The target was a type II toxin-antitoxin system RelE/ParE family toxin from an unclassified Rhizobium.

Target sequence: MTRPLIVHPDAAEELNQLYDYIAEQAGPARAWMYVSAIRSFLNDLCTYPERGSLRGGVVQGLRIIGFRRRLSIAFVARENYVLVLGFFYAGRNIDPTLLTERVRSTTSR

Starting nanobody, numbered sequentially along the chain: EVQLVESGGGLVQAGESLRLSCAASGSIASANSVGWYRQPPGKQREGVAAIMPGDITLYAESVKGRFAISKANAKNTVYLQMNSLRPEDTAVYYCKVAEFPFLYWGQGTQVTVSS

Predicted structure:
């Protein structure tokens, strides 16, 4: 059973920045292929969301999964959806404060 | 490219209501998210509310219970109903549409809440 993929609006900005960065460095065709591969990977994640490393701490159920060695994707799996909380490219530190704020905006429905 | 035009801003007294509209030049039915950000005076832009697939909504903690986001796909329009306005809600409000990997922003509409 596939849960819908939800991308936090601030994470969507990170994905857009990544697209723009790759497009500038390697052209829009390469950037599109990379982002398309991310989208496909995220759809697979919605089918089998128990992947990635479970992180303890203030964000309950936080998981981190790598994509092609250069991208870390932070997400949580909820009963009715998979929520992507952030994209951290090229070894950027995963910021727990930022992730906590993003979860808070979506968990009080 | 999708163009976004906000309207409905203005000057109101604390406790009053405003309804913001965001008209899109193209379809928003399949957007990955549609929503509102705001930039208070001298502060960074911050998220206010968003609608995502499956009609999942997000609200900033400071506006929950007071603001309501909605959309009319047939009109390509996103709305923000703002009730019980406070002076700290004073900001330029921006509409945003995400069609991964692209983002589209409006030019903003000023909301000023006086005590």
């Amino acid at each position: 059973m596939t849960r819908p993929l939800i991308v936090h609006p601030d994470a969507a900005e990170e994905l857009n920045q990544l697209y723009d960065y790759i497009a500038e460095q390697a052209g829009p065709a390469r950037a599109w292929m990379y982002v398309s591969a991310i989208r496909s990977f995220l759809n697979d994640l919605c089918t089998y969301p128990e992947r990635g490393s479970l992180r303890g701490g203030v964000v309950q159920g936080l998981r981190i999964i790598g994509f092609r060695r250069r991208l870390s994707i932070a997400f949580v799996a909820r009963e009715n959806y998979v929520l992507v909380l952030g994209f951290f490219y090229a070894g950027r530190n995963i910021d727990p404060t930022l992730l906590t704020e993003r979860v808070r905006s979506t968990t009080s429905r | 490219e999708v163009q976004l035009v906000e309207s409905g801003g203005g000057l109101v007294q604390a406790g009053e209501s405003l309804r913001l509209s965001c008209a899109a030049s193209g379809s928003i039915a399949s957007a990955n998210s549609v929503g509102w950000y705001r930039q208070p005076p001298g502060k960074q832009r911050e998220g206010v509310a968003a609608i995502m697939p499956g009609d999942i909504t997000l609200y900033a903690e400071s506006v929950k219970g007071r603001f309501a986001i909605s959309k009319a796909n047939a009109k390509n329009t996103v709305y923000l109903q703002m009730n019980s306005l406070r002076p700290e809600d004073t900001a330029v409000y921006y509409c945003k549409v995400a069609e991964f990997p692209f983002l589209y922003w409006g030019q903003g509409t000023q909301v000023t809440v006086s005590s």

All structures were computed rather than measured, and the effect of each change was inferred from the predicted interface.

## Mutant 1: Y59F and L103I

The binder's Tyr59, in CDR2, grazed target Ser105, while its Leu103, in CDR3, lay against target Glu13 and Asn16. With Y59F and L103I, predicted binding was essentially unaffected, and the starting design remained the baseline.

Phe59 formed a backbone hydrogen bond with target Ser105, and Ile103 added target Ala12 to the leucine's contacts. Losing a hydroxyl and moving a branch point were probably too conservative to matter.

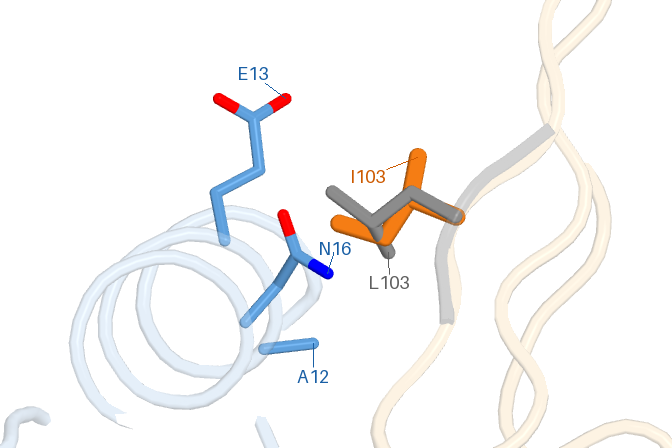
L103I beside target Ala12, Glu13 and Asn16, with the old side chain gray, the new one orange and target residues blue. These views use one predicted model apiece and draw its polar contacts as dashes; the discussion ignores those that don't recur across predictions.

## Mutant 2: F100L and P101G

In CDR3, Phe100 touched target Val7, Ala12 and Leu15. The binder's Pro101 rested on target Tyr19, Trp32 and Val35, with a backbone hydrogen bond to Asn16. The binder with F100L and P101G was predicted to underperform the baseline by a wide margin.

No reliable complex emerged. Both changes removed nonpolar surface, and glycine probably loosened a loop that proline had stiffened, but their effects could not be separated.

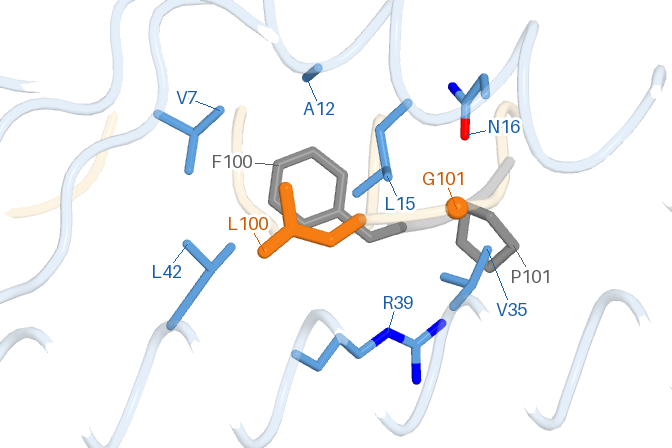
F100L and P101G near target Val7, Ala12, Leu15, Asn16 and Val35.

## Mutant 3: G54L and L58N

In CDR2, Gly54 had no lasting target contact, and Leu58 lay against target His8, Pro9 and Thr106. The G54L and L58N mutant's computed binding was stronger than the baseline's, so it became the new baseline.

Leu54 reached target Pro4, and Asn58 hydrogen-bonded to target His8, Ser105 and Thr106. The binder's Tyr37 and Ala50 also gained contacts with target Glu13 and Pro9, respectively. Either the added nonpolar contact or the amide's better match to polar neighbours could have helped.

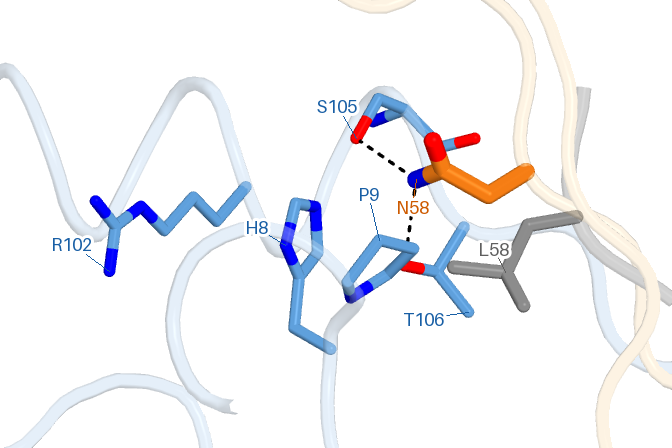
L58N among target His8, Pro9, Ser105 and Thr106.

## Mutant 4: T57L and P101N

The binder's Thr57, in CDR2, shared a backbone hydrogen bond with target Thr107, and its Pro101 covered target Tyr19, Trp32 and Val35. Modelling T57L and P101N suggested far poorer binding, and both were dropped.

The binder could not be placed with confidence. Proline's loss was the likelier cause, since mutant 2 shared it and a polar amide is a poor partner for that hydrophobic patch.

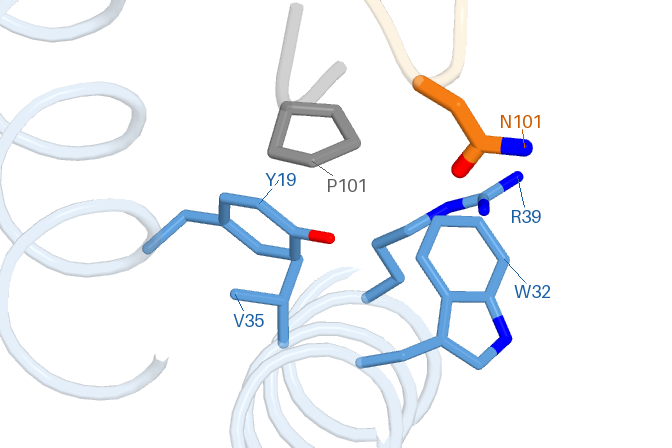
P101N, laid onto the baseline's pose, near target Tyr19, Trp32 and Val35.

## Mutant 5: M52F and L54Y

In CDR2, Met52 lay across target Ile6 and Pro9, and Leu54 touched target Pro4. The M52F and L54Y form was predicted to grip the target much less tightly, leaving the baseline in place.

Its position on the target was uncertain. A rigid ring may not have fitted where flexible methionine did, although the tyrosine could also have been responsible.

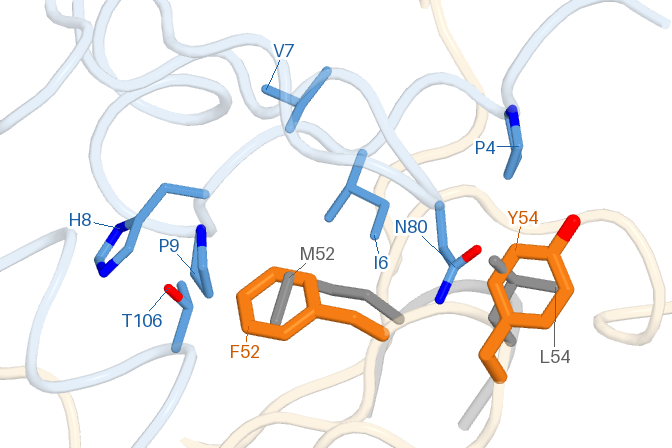
M52F and L54Y near target Pro4, Ile6 and Pro9.

## Mutant 6: A98E and L103I

In CDR3, Ala98 just reached target Ala12, and Leu103 met target Glu13 and Asn16. A98E with L103I was flagged for a possible large affinity loss and was set aside.

Glu98 only brushed target Pro9 and Ala12, Ile103 kept the leucine's partners, and the binder's Ala50 and Asn58 lost their packing against Pro9. Because L103I had been tolerated in mutant 1, suspicion fell on the glutamate, a charge brought beside nonpolar residues without a partner.

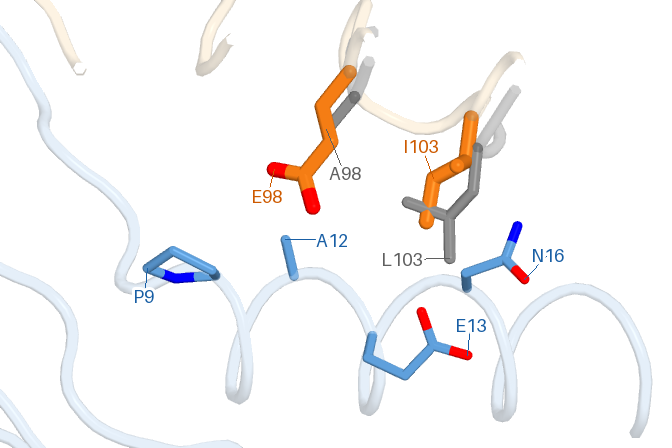
A98E and L103I beside target Pro9, Ala12, Glu13 and Asn16.

## Mutant 7: L54F and T57D

The binder's Leu54 touched target Pro4, and its Thr57 bonded through the backbone to target Thr107. With L54F and T57D, predicted binding stayed about the same, and neither was kept.

Phe54 extended to target Ile6, while Asp57 retained the backbone bond and formed a salt bridge with target Arg109. However, the binder's Lys96 lost its salt bridge to target Glu13, so gains and losses may have cancelled.

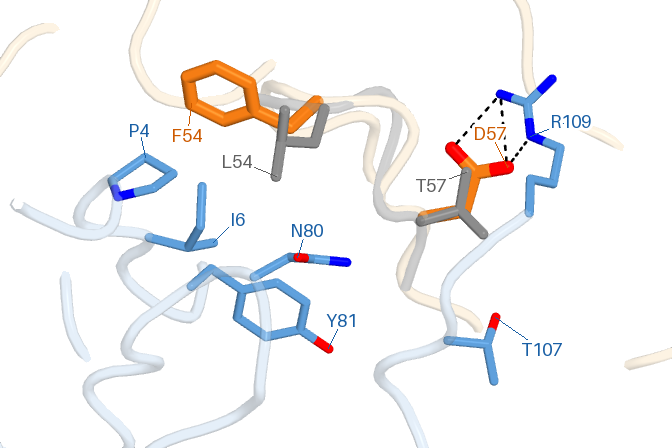
L54F and T57D near target Pro4, Ile6, Thr107 and Arg109.

## Mutant 8: N58S and L103V

The binder's Asn58 hydrogen-bonded to target His8, Ser105 and Thr106, and its Leu103 contacted target Glu13 and Asn16. The binder with N58S and L103V was predicted to roughly match the baseline, which stood.

Ser58 merely touched target Ser105, and Val103 only target Asn16. The thinner contacts did not explain the even result, and they cautioned against treating the asparagine's hydrogen bonds as essential.

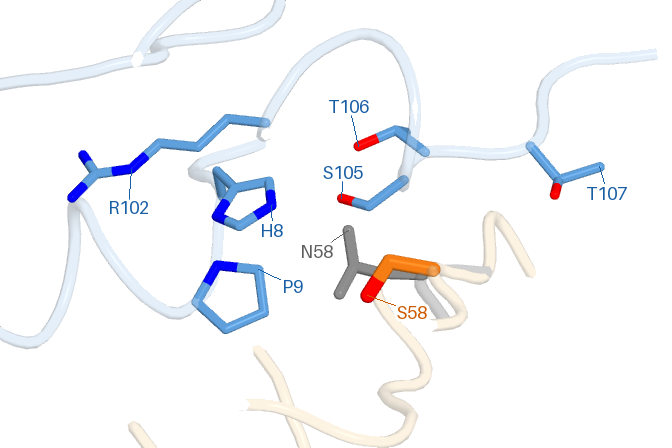
N58S near target His8, Pro9, Ser105 and Thr106.

## Mutant 9: Y59F and L103R

The binder's Tyr59 now had a backbone hydrogen bond with target Ser105, and its Leu103 still faced target Glu13 and Asn16. Computed binding of the Y59F and L103R mutant was weaker than the baseline's, so it was discarded.

Phe59 preserved the bond. Arg103 formed salt bridges with target Glu13 and Asp20, but the binder's Lys96 lost its hydrogen bond to the backbone of target Pro9. Since Y59F had seemed harmless earlier, the long, charged arginine probably disturbed more than it contributed.

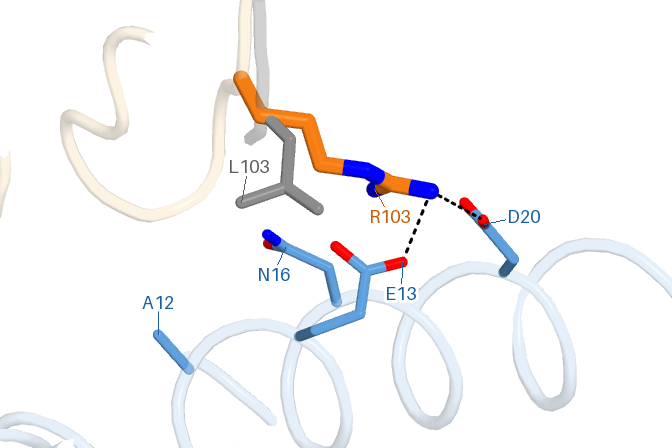
L103R beside target Glu13, Asn16 and Asp20.

## Mutant 10: L54I and T57Y

The binder's Leu54 reached only target Pro4, and its Thr57 held the backbone of target Thr107. Modelling L54I and T57Y suggested better binding, and both entered the baseline.

Ile54 touched target Tyr81 as well as Pro4, perhaps because its branching suited that nonpolar surface. Tyr57 lost the backbone bond and only skimmed target Ser105, Thr106 and Thr107, so its contacts offered no clear reason for a gain.

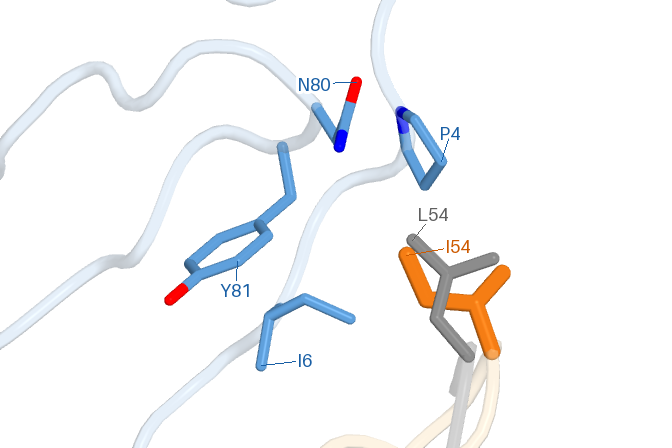
L54I near target Pro4, Ile6 and Tyr81.

## Mutant 11: I54L and D55L

In CDR2, Ile54 rested on target Pro4 and Tyr81, while Asp55 had no consistent target partner. The I54L and D55L form was expected to grip the target far less tightly and was not retained.

No dependable pose was found. Leu54 had served in an earlier baseline, which pointed to D55L. Aspartate often stabilizes turns, so it may have been shaping the loop.

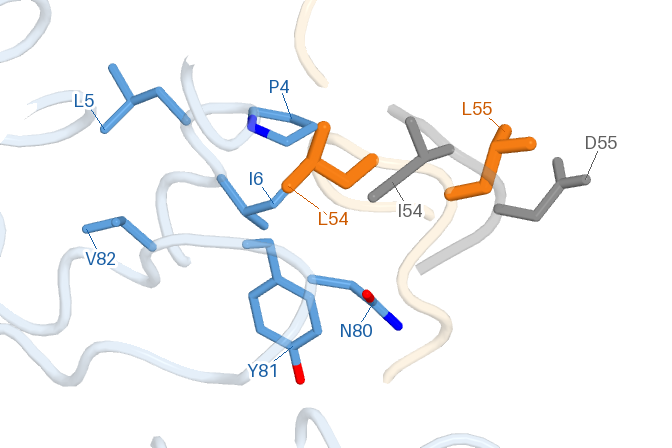
I54L and D55L, laid onto the baseline's pose, near target Pro4, Ile6 and Tyr81.

## Mutant 12: D55L and L103V

The binder's Asp55 lacked a steady contact, whereas its Leu103 now touched target Ala12, Glu13 and Asn16. D55L with L103V was flagged for a possible steep affinity loss, and the baseline was unchanged.

Again the complex could not be modelled reliably. Valine had been tolerated in mutant 8, strengthening the inference against leucine at binder position 55.

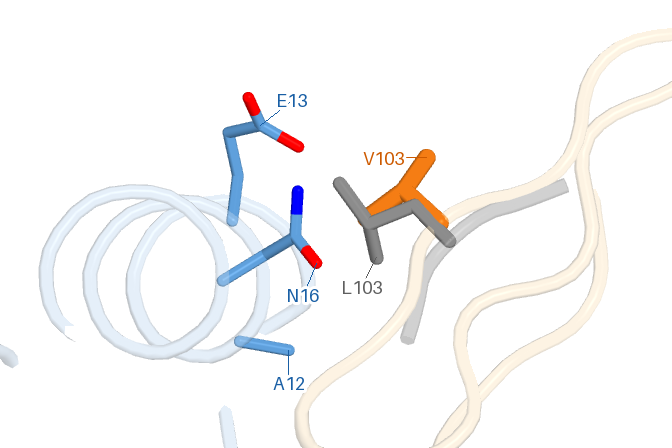
L103V beside target Ala12, Glu13 and Asn16.

## Mutant 13: P53L and Y57T

In CDR2, Pro53 sat against target Ile6, and Tyr57 lightly touched target Ser105, Thr106 and Thr107. With P53L and Y57T, predicted binding suffered, and both were left behind.

Leu53 only grazed target Leu5 and Ile6, and the binder's Ile56 lost contact with Ile6. Thr57 recovered the backbone bond to target Thr107. Removing proline may have relaxed the loop, though losing tyrosine could also have mattered.

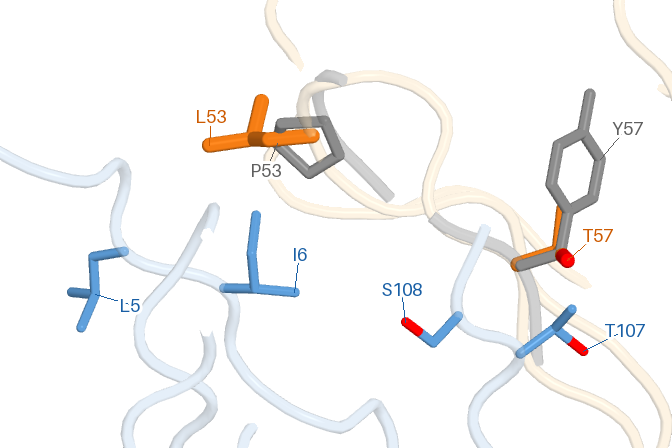
P53L and Y57T near target Leu5, Ile6 and Thr107.

## Mutant 14: Y57I and F100W

The binder's Tyr57 skimmed the target around Thr107, and its Phe100 lay against target Leu15. The binder with Y57I and F100W was predicted to do about as well as the baseline and did not replace it.

Ile57 bonded to the backbone of target Thr107. Trp100 reached target Val7, Leu15, Ile38, Arg39, Leu42 and Phe87, and hydrogen-bonded to the backbone of Val35. This largely hydrophobic pocket evidently had room for a bigger ring, but any benefit may have been offset by losing Tyr57.

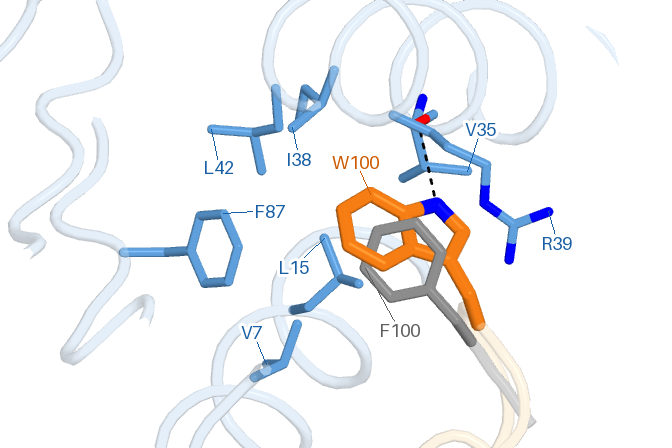
F100W among target Val7, Leu15, Val35, Ile38, Arg39, Leu42 and Phe87.

## Mutant 15: Y57T and L103V

The binder's Tyr57 brushed target Ser105, Thr106 and Thr107, and its Leu103 met target Ala12, Glu13 and Asn16. Computed binding of the Y57T and L103V mutant fell below the baseline's, so neither change was adopted.

Thr57 hydrogen-bonded to target Thr107, while Val103 kept only target Asn16. Together with mutant 13, this hinted that tyrosine was preferable to threonine here, for reasons the contacts did not reveal.

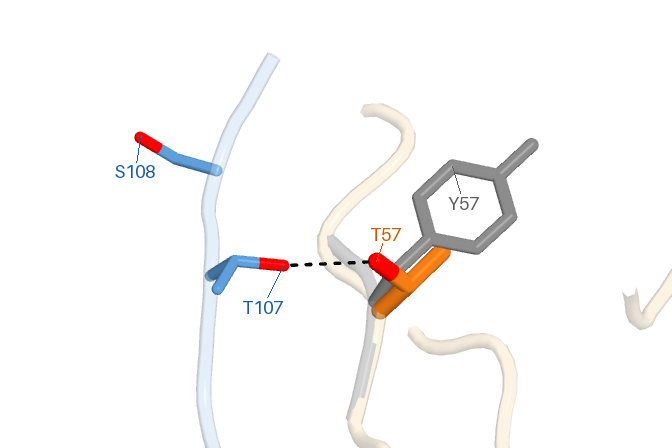
Y57T beside target Thr107 and Ser108.

## Mutant 16: N32D and L103V

Asn32, in CDR1, made no stable target contact, and the binder's Leu103 touched target Ala12, Glu13 and Asn16. Modelling N32D and L103V suggested better binding, and this mutant became the baseline.

Asp32 also stayed clear of the target. Val103 touched target Ala12 and Asn16 and took over the backbone hydrogen bond to Asn16 from the binder's Pro101, which gained contact with target Leu15. CDR3 seemed to have resettled, but valine had accompanied no gain before, so an indirect effect of Asp32 remained possible.

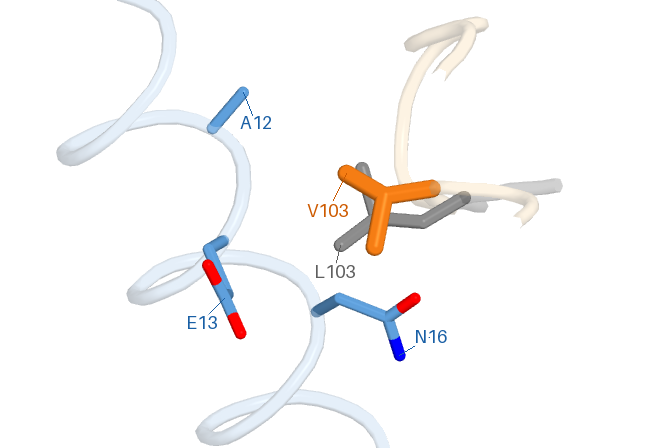
L103V near target Ala12, Glu13 and Asn16.

## Mutant 17: I54L and D55L

The binder's Ile54 now covered target Pro4, Ile6 and Tyr81, and its Asp55 shared a backbone hydrogen bond with target Arg109. The I54L and D55L form was predicted to hold the target much less tightly and was dropped.

As with every D55L mutant, no trustworthy pose resulted. Leucine could in principle make the same backbone bond, so altered loop shape remained a plausible explanation.

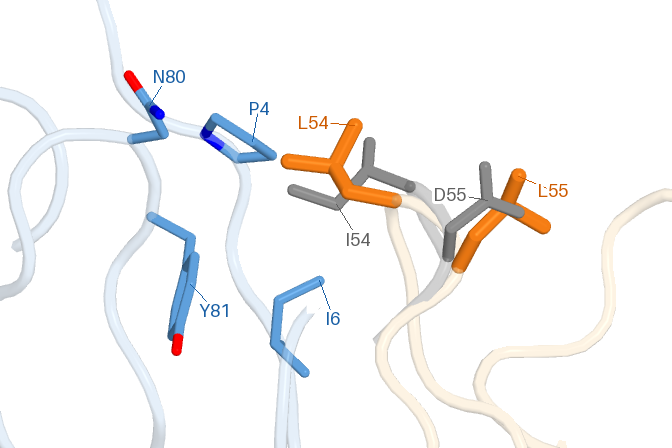
I54L and D55L, laid onto the baseline's pose, beside target Pro4, Ile6, Asn80 and Tyr81.

## Mutant 18: A50W and V103T

Ala50, in CDR2, touched target Pro9, and the binder's Val103 lay against target Ala12 and Asn16. A50W with V103T was flagged for a possible affinity loss, and the baseline stood.

Trp50 found no partner beyond target Pro9. Thr103 gained a hydrogen bond to target Glu13 and kept the backbone bond to Asn16, but no longer packed against that residue. Crowding by tryptophan or the added polarity of threonine could have been responsible.

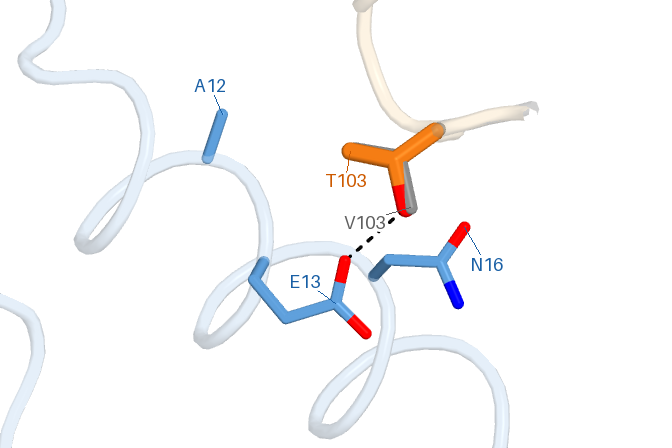
V103T beside target Ala12, Glu13 and Asn16.

## What the predictions favored

Mutant 16 was the best design, carrying N32D, G54I, T57Y, L58N and L103V relative to the start. Its predicted binding was far better, and its interface was modelled with confidence.

Final sequence: EVQLVESGGGLVQAGESLRLSCAASGSIASADSVGWYRQPPGKQREGVAAIMPIDIYNYAESVKGRFAISKANAKNTVYLQMNSLRPEDTAVYYCKVAEFPFVYWGQGTQVTVSS

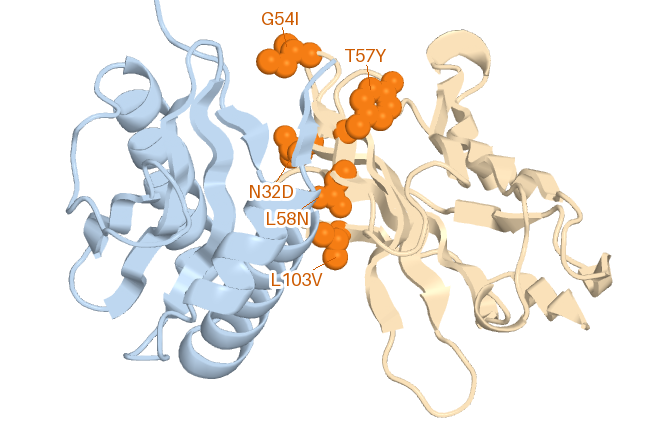
The final complex, with the target pale blue, the binder pale orange and side chains that differ from the start as orange spheres.

The predictions favored nonpolar CDR2 side chains, namely Met52, Pro53, Ile54 and Ile56, over the target surface formed by Pro4, Ile6, Pro9 and Tyr81. The binder's Asp55, Tyr57 and Tyr59 made backbone hydrogen bonds to target Arg109, Thr107 and Ser105, while a small polar residue at binder position 58 suited target His8 and Ser105. The binder's Tyr37, Lys64 and Lys96, never varied, added hydrogen bonds to target Asp10, Arg104 and Pro9.

In CDR3, they favored an aromatic residue at 100, proline at 101 and the untouched Phe102 against target Leu15, Tyr19, Trp32 and Val35, with a compact aliphatic residue at 103 beside target Ala12 and Asn16.

Because changes came in pairs, individual blame remained an inference. The predictions argued most consistently against leucine at binder position 55 and replacement of Pro101, and more tentatively against large rings at 50 or 52, loss of Pro53, threonine in place of Tyr57, glutamate at 98 and arginine or threonine at 103.